Researcher: Two sequences to begin with. The target is an SCP domain-containing protein from Actinomycetes, possibly one domain of something longer: MQPSPTSPPPPAPAGSTSSTARVVQLVNAARAKAGCRPVSVNSALTGAAQAHSADMARNNYFSHTSLDGRTAMQRMRAAGFTGSLMGENIAAGQTTADSVMSAWMKSSGHRANILNCGYRFIGVGHATGGSYGHYWTQDFGG
The binder is a nanobody of 114 residues, which is the starting design: QVQLVESGGGLVQAEGSLRLSCLVSGDIDDENLLGWYRQAPGKQREFVARIDSLGLIKYADSVRGRFTISKDNSKKTLYLQMGSLQPEDTAVYYCRLYSWGSYWGQGTQVTVSS

Backbone model:
Amino acid sequence: MQPSPTSPPPPAPAGSTSSTARVVQLVNAARAKAGCRPVSVNSALTGAAQAHSADMARNNYFSHTSLDGRTAMQRMRAAGFTGSLMGENIAAGQTTADSVMSAWMKSSGHRANILNCGYRFIGVGHATGGSYGHYWTQDFGG
Amino acid sequence: QVQLVESGGGLVQAEGSLRLSCLVSGDIDDENLLGWYRQAPGKQREFVARIDSLGLIKYADSVRGRFTISKDNSKKTLYLQMGSLQPEDTAVYYCRLYSWGSYWGQGTQVTVSS
């Protein structure tokens, strides 16, 4: 999925937890329509997601595997998540929770993570900076 | 299985050019990062250039202006066009993929004679 801002994006609140909370809200709305239980925010997943978003912004890259070679699952484990089921979505460029959620739901791979009824937990990160301006990470656990 | 196979290395005189290729095979996620690293004898492996799935490119300062990274998604091939080569560019050059995991090729030797 490629981010495609069409005009100057509106300013996102700097460091706002309301944007990441809005993503969780939208995830749970989508899950309800699909017949899945809601996911609960998990502090380890949130820490991993925020750190990865910040790392991508600071070091100006966009990938699931970080430049130090760690996979998403390794980062979630290092942050303290202990469940066996894990998944991750990332995005770059979208300035709002609603736009990033819309982009993820239009992508079959990203949508499959959001609508995986086996997940019980979520953590969302959002960082500003880098060439794409905004970086989002959505970590799921079950 | 993900595999990365480099080619195009060799012996070249200073100020010369080479084009390295890296053929990527296997299942790769769409949000990936491809890059080149190099390791000179007795030195640590160092970053040369990378390109992400959205087209953002970064170069090490030592190669900026002389090297060009590109990729051809239809051929699953990453390229490094190296120009104005100097003896300090002598190294084994490695292709690297950041996908669901981190993967390396076996490397291709580039030797620049003075």
Where do they meet?

Modeller: Mostly on a target loop running from N60 to T71, which offers aromatic, polar and greasy side chains close together. Around it lie S131 and Y132 in a second loop, H110 in a helix, and E88 and I90 in strands. In the starting design, CDR1 brings E31 and L33, CDR2 brings R50, D52, L54 and L56, and CDR3 brings Y98, S99 and G101. Residues are numbered straight along each chain. Everything here is computed, not measured: the complexes are predicted structures, and each change is judged by how its predicted interface scores.

Researcher: Take L54F first, in CDR2. What does that swap do?

Modeller: Predicted binding is stronger, so F54 is carried forward. Both the old leucine and the new phenylalanine lie against the target's F62 and Y132. A plausible reason is that an aromatic ring suits two aromatic neighbours. Elsewhere, the binder's L56 loses its contact with the target's N60, which evidently doesn't cancel the gain.

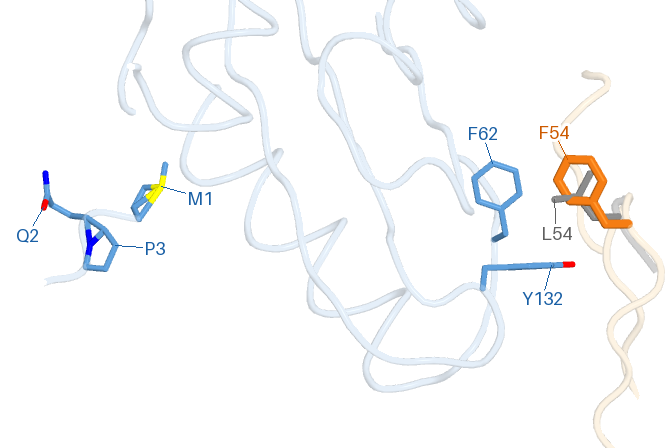
L54F in close-up, with the old side chain in gray, the new one in orange and target residues, including F62 and Y132, in blue. Throughout, dashed lines are the polar contacts of just the one model drawn; the text counts only contacts that most of the models share.

Researcher: Next door is S53. What about S53Y?

Modeller: Predicted binding is essentially unchanged, and S53 stays. Neither the serine nor the much larger tyrosine makes a lasting contact with the target. The likely explanation is that this side chain has little part in the interface, so its size hardly matters.

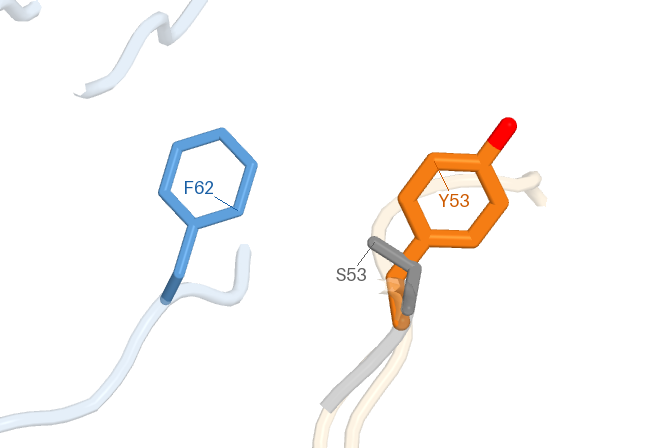
S53Y in close-up, with the target's F62.

Researcher: The next variant pairs L33I in CDR1 with S99H in CDR3. How does it fare?

Modeller: The pair is predicted to be severely damaging, and neither swap is kept. In the best design so far, L33 sits against the target's Y61, and the backbone of S99 hydrogen-bonds to T65. With both swaps in place, the model no longer settles on a reliable arrangement, so there are no new contacts to compare. Nor can the blame be divided: either swap, or the two together, could be responsible.

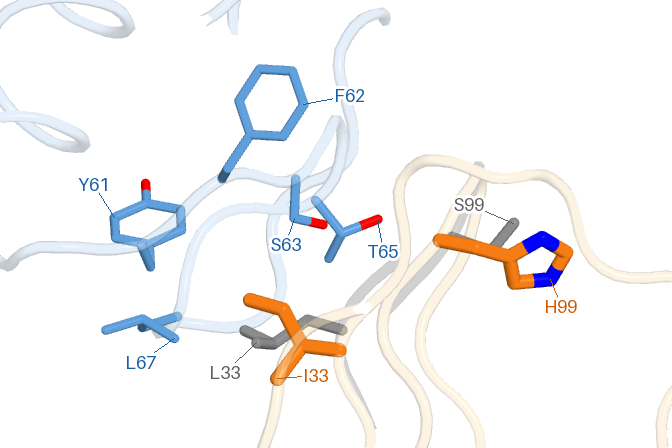
L33I and S99H in close-up, with target residues Y61, F62, S63, T65 and L67.

Researcher: E31D keeps the negative charge in CDR1. What is the outcome?

Modeller: Predicted binding is far weaker, so E31 remains. The glutamate lies against F62 and I90 and hydrogen-bonds to H64 and H110, both on the target. The aspartate keeps only the F62 contact. Its side chain is one carbon shorter, which probably leaves it unable to reach the rest. Having the right charge isn't enough if the length is wrong.

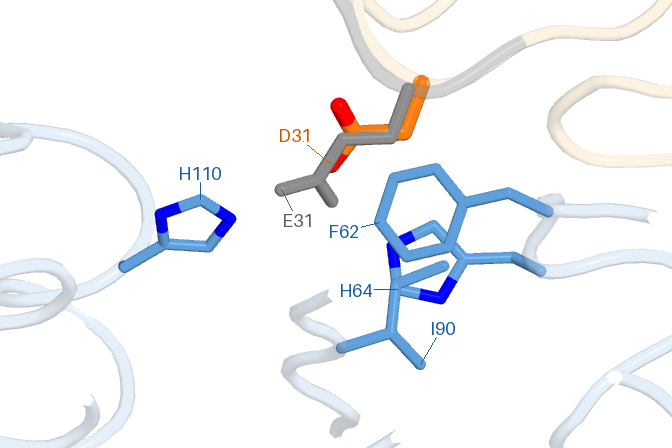
E31D in close-up, with target residues F62, H64, I90 and H110.

Researcher: Now a CDR3 pair, S99T with S102H?

Modeller: This one is also predicted to be strongly damaging, and both serines stay. Yet the contacts look much the same. T99 keeps the backbone hydrogen bonds to the target's T65, and H102 only grazes T65, G69 and T71, where S102 grazed the first two. L56 regains N60, while E31 loses its hydrogen bond to H64. That last loss may contribute, but the contacts don't really account for so large a drop, and the two swaps can't be separated.

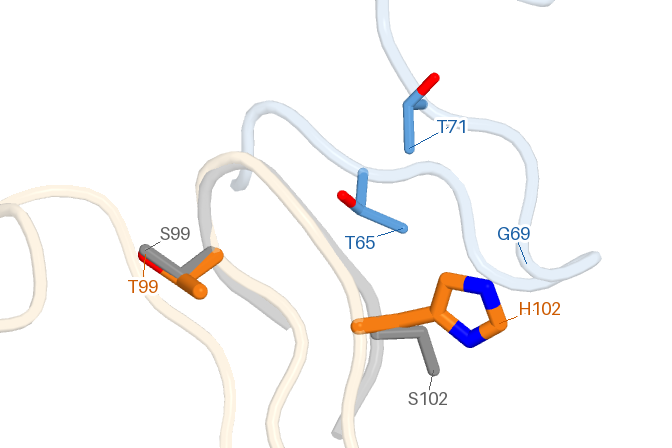
S99T and S102H in close-up, with target residues T65, G69 and T71.

Researcher: And R50Y, in CDR2?

Modeller: A large predicted loss, so R50 stays. On paper the tyrosine does more: the arginine side chain hydrogen-bonds to the backbone of the target's N59 and rests on L67, whereas Y50 bonds to the backbones of both N59 and N60 and touches Y61 as well as L67. The contact list therefore doesn't explain the result. Losing arginine's positive charge may matter, but that is only a guess.

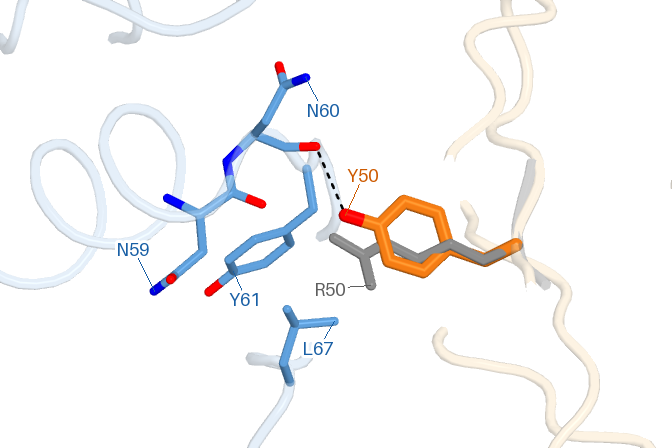
R50Y in close-up, with target residues N59, N60, Y61 and L67.

Researcher: What happens with D52N and S102L together?

Modeller: The pair is predicted to be very damaging, and it isn't adopted. D52 hydrogen-bonds to the target's Y132 and lies against it, while S102 only brushes T65 and G69. In the variant, neither new residue can be placed with any confidence. D52 has more to lose, which makes it the likelier culprit, but this pair alone can't show that.

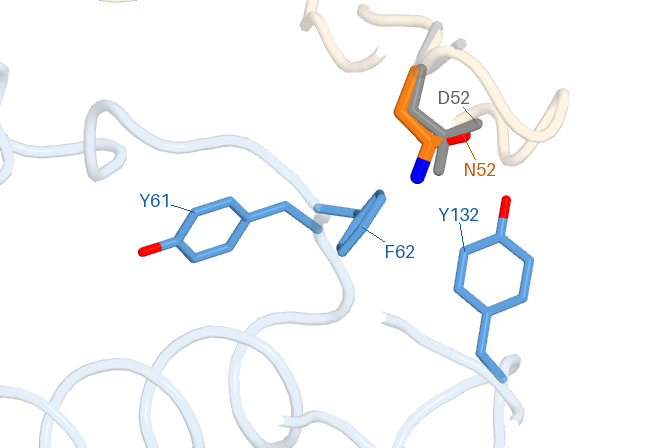
D52N in close-up, laid onto the earlier design's pose, with target residues Y61, F62 and Y132.

Researcher: Back to position 99, with S99D on its own?

Modeller: Predicted binding is stronger, and D99 joins F54 in the best design so far. The backbone hydrogen bonds to the target's T65 are the same before and after. Nearby, the side chain of Y98 gains a hydrogen bond to the backbone of L67, while E31 loses its contact with I90. None of this clearly explains the gain. The new negative charge may help, though no contact of its own shows how.

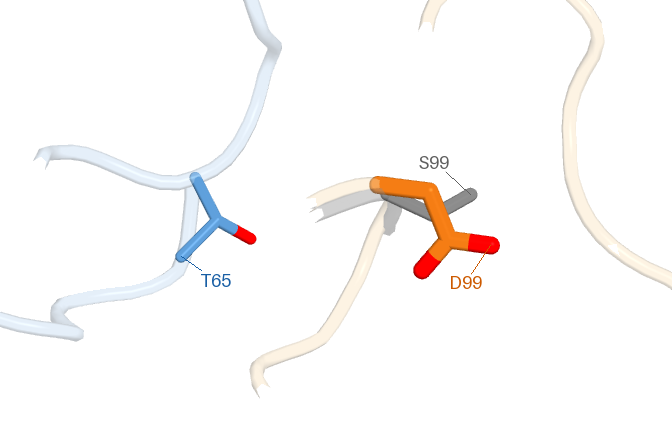
S99D in close-up, with the target's T65.

Researcher: The following variant combines F54M in CDR2 with Y98F in CDR3. Does the pair help?

Modeller: Yes, it is predicted to be advantageous, and both swaps are carried forward. M54 covers the same target residues as F54 did, F62 and Y132. F98 still lies against T65, S66 and L67, but without tyrosine's hydroxyl it gives up the hydrogen bond to the backbone of L67. So the pair improves despite that loss, which suggests the bond isn't essential. Which swap brings the benefit is unknown.

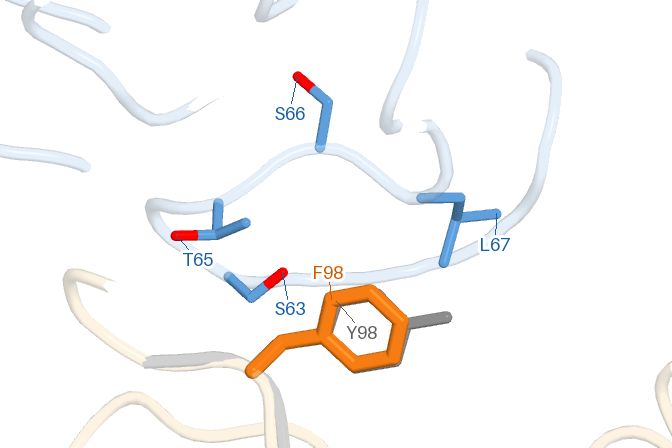
Y98F in close-up, with target residues S63, T65, S66 and L67.

Researcher: W100 is in CDR3 too. What does W100Y do?

Modeller: Predicted binding falls sharply, and W100 is retained. The tryptophan lies against the target's H64, M73 and E88, and its backbone hydrogen-bonds to T65. The tyrosine keeps the backbone bond and H64 but loses M73 and E88. The simplest reading is size: a smaller aromatic side chain covers less of the surface.

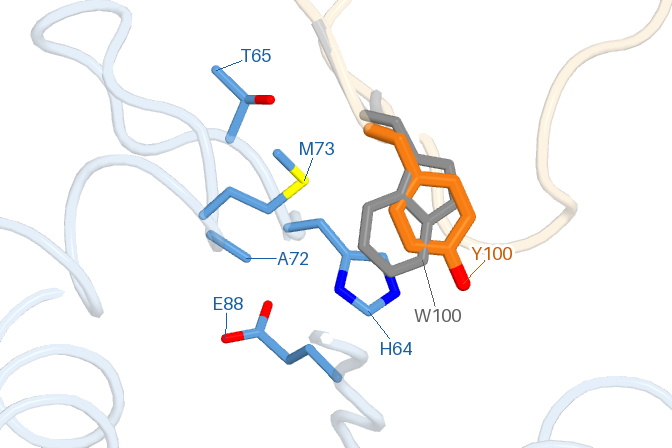
W100Y in close-up, with target residues H64, T65, A72, M73 and E88.

Researcher: Can D52N be seen alone, without the change at 102?

Modeller: It can, and it is predicted to be highly damaging by itself, so D52 stays. The aspartate's hydrogen bond and packing to the target's Y132 have no dependable replacement, because the model can't position N52 with confidence. Asparagine is close to aspartate in size but uncharged, so the negative charge is probably what counts. This also means D52N could account for the earlier pair's failure without any help from S102L.

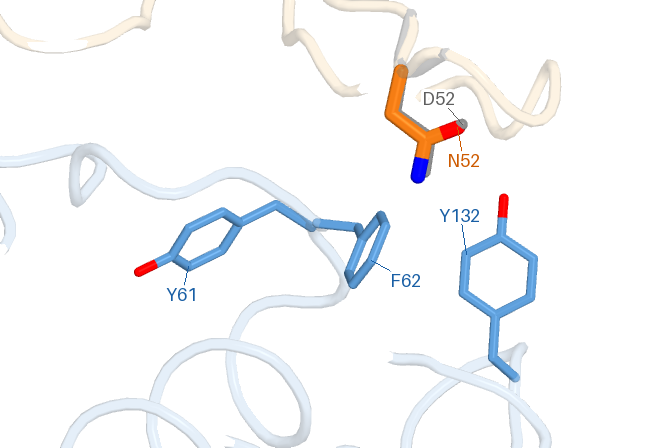
D52N as a single swap, laid onto the earlier design's pose, with target residues Y61, F62 and Y132.

Researcher: W100Y comes up again, this time with S102R. Any different?

Modeller: No, predicted binding is again far weaker, and the best design so far stands. The tryptophan's contacts with H64, M73 and E88 can't be traced in the variant, since neither Y100 nor R102 has a trustworthy position. W100Y is damaging alone, so the loss of the larger aromatic may be enough to explain this. R102 plainly doesn't rescue it, but whether it does harm of its own can't be told.

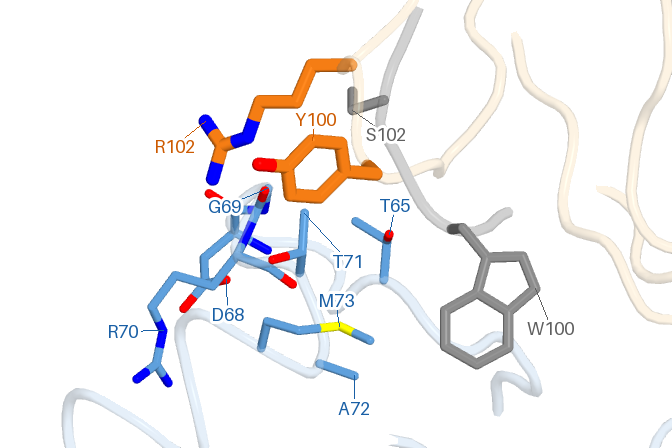
W100Y and S102R in close-up, laid onto the earlier design's pose, with target residues including T65, G69, T71 and M73.

Researcher: What about E31Q in CDR1 along with L56Y in CDR2?

Modeller: Tolerated: predicted binding stays level, so the best design so far is unchanged. Q31 keeps F62 and the hydrogen bond to H110, loses the one to H64, and bonds to the backbone of I90 where E31 merely rested against that residue. Y56 stays against N60, S131 and Y132 and adds hydrogen bonds to N60 and, through its backbone, to Y132. Glutamine matches glutamate in length, which may be why much of the contact survives. Still, one swap could be offsetting the other.

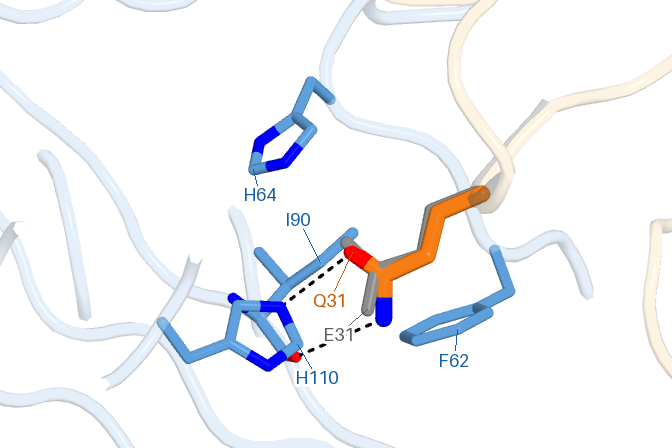
E31Q in close-up, with target residues F62, H64, I90 and H110.

Researcher: And F98L with D99E, both in CDR3?

Modeller: Predicted binding is weaker, though not by as much as in the worst variants, and neither swap is kept. L98 holds on to the target's T65 and L67 but loses S66. E99 preserves the backbone bonds to T65, and the side chain of R96 gains a hydrogen bond to the backbone of L67. Giving up the aromatic ring at 98 may be the cost, but the longer acid at 99 could equally be at fault.

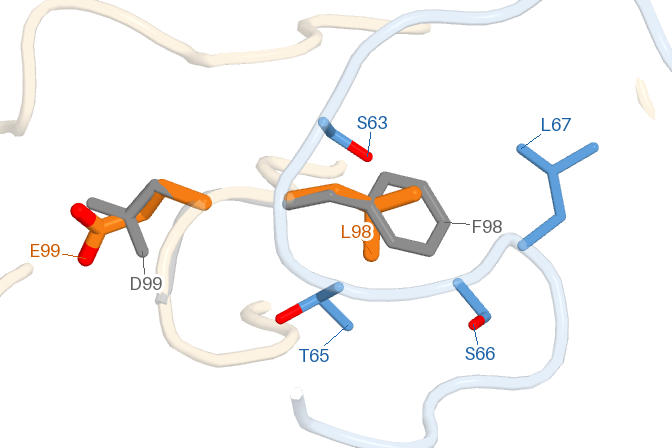
F98L and D99E in close-up, with target residues S63, T65, S66 and L67.

Researcher: D52L puts a greasy residue in CDR2. How does it do?

Modeller: It is predicted to be severely damaging, and D52 stays once more. The aspartate's hydrogen bond to the target's Y132 is something leucine's side chain can't make, and the model finds no reliable place for L52. This fits with D52N: neither an uncharged polar residue nor a greasy one stands in for the acid.

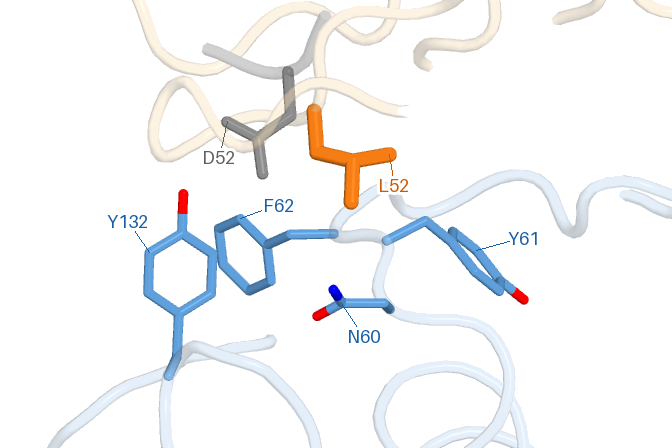
D52L in close-up, laid onto the earlier design's pose, with target residues N60, Y61, F62 and Y132.

Researcher: Next, R96V together with G101T in CDR3?

Modeller: Far weaker predicted binding, so both original residues remain. R96 only skims the target's L67 and G69, while the backbone of G101 hydrogen-bonds to T65. Neither replacement can be placed confidently. Threonine's added bulk might disturb that backbone contact, but the loss of arginine is just as open a possibility.

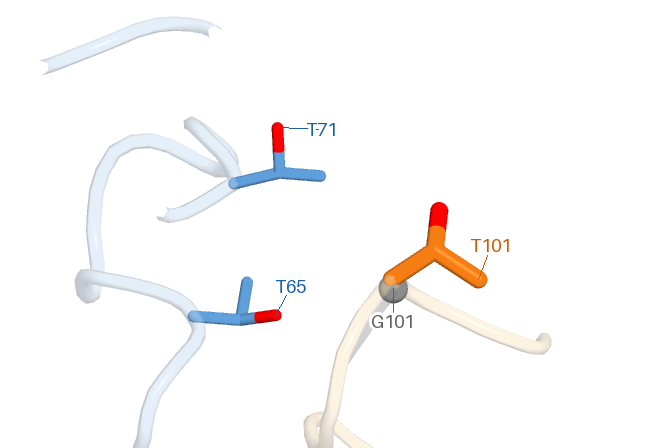
G101T in close-up, with target residues T65 and T71.

Researcher: And L56F, in CDR2?

Modeller: It makes next to no difference to predicted binding, so L56 is kept. Phenylalanine rests against the same three target residues as leucine: N60, S131 and Y132. The unchanged contacts fit the unchanged result, and this spot seems to accept either a greasy chain or a ring.

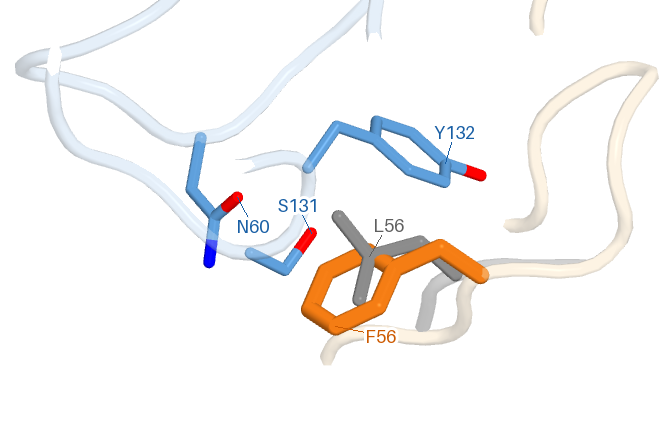
L56F in close-up, with target residues N60, S131 and Y132.

Researcher: Which design is the overall best, then?

Modeller: The one carrying L54M, Y98F and S99D relative to the start. Its interface is predicted with confidence, and its predicted binding is far stronger than the starting design's. Whether it binds in reality is unknown. Its sequence: QVQLVESGGGLVQAEGSLRLSCLVSGDIDDENLLGWYRQAPGKQREFVARIDSMGLIKYADSVRGRFTISKDNSKKTLYLQMGSLQPEDTAVYYCRLFDWGSYWGQGTQVTVSS

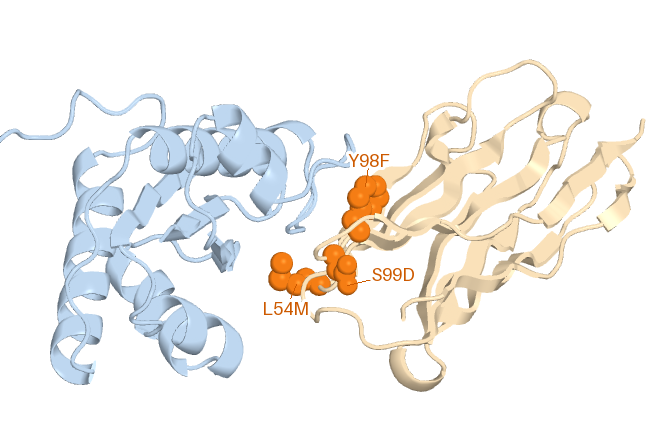
The whole final complex, with the target in pale blue, the binder in pale orange and the side chains that differ from the start as orange spheres.

Researcher: So what does this target want from a binder?

Modeller: The predictions favor an acid at 52, facing the target's Y132; both N and L are badly damaging there. At 31 they favor a side chain of glutamate's length, reaching H110 and I90. Aspartate fails, while glutamine is tolerated, at least alongside L56Y. Position 100 calls for tryptophan, large enough to cover H64, M73 and E88, and tyrosine is a poor substitute.

At 54, a sizeable greasy side chain suits F62 and Y132. Phenylalanine beats leucine, and methionine does well too, though it arrives together with Y98F. An aromatic at 98 looks sensible against T65, S66 and L67, since leucine is worse when paired with D99E. At 99, aspartate improves on serine, while histidine, threonine and glutamate appear only in losing pairs. R50 is best left alone, even though its contacts don't say why.

Positions 53 and 56 are more forgiving, and offer room for changes made for other reasons. What to avoid is shortening E31, removing the charge at D52 or shrinking W100. Changes at L33, R96, G101 and S102 also call for caution, as they appear only in damaging pairs that leave their own effects unresolved.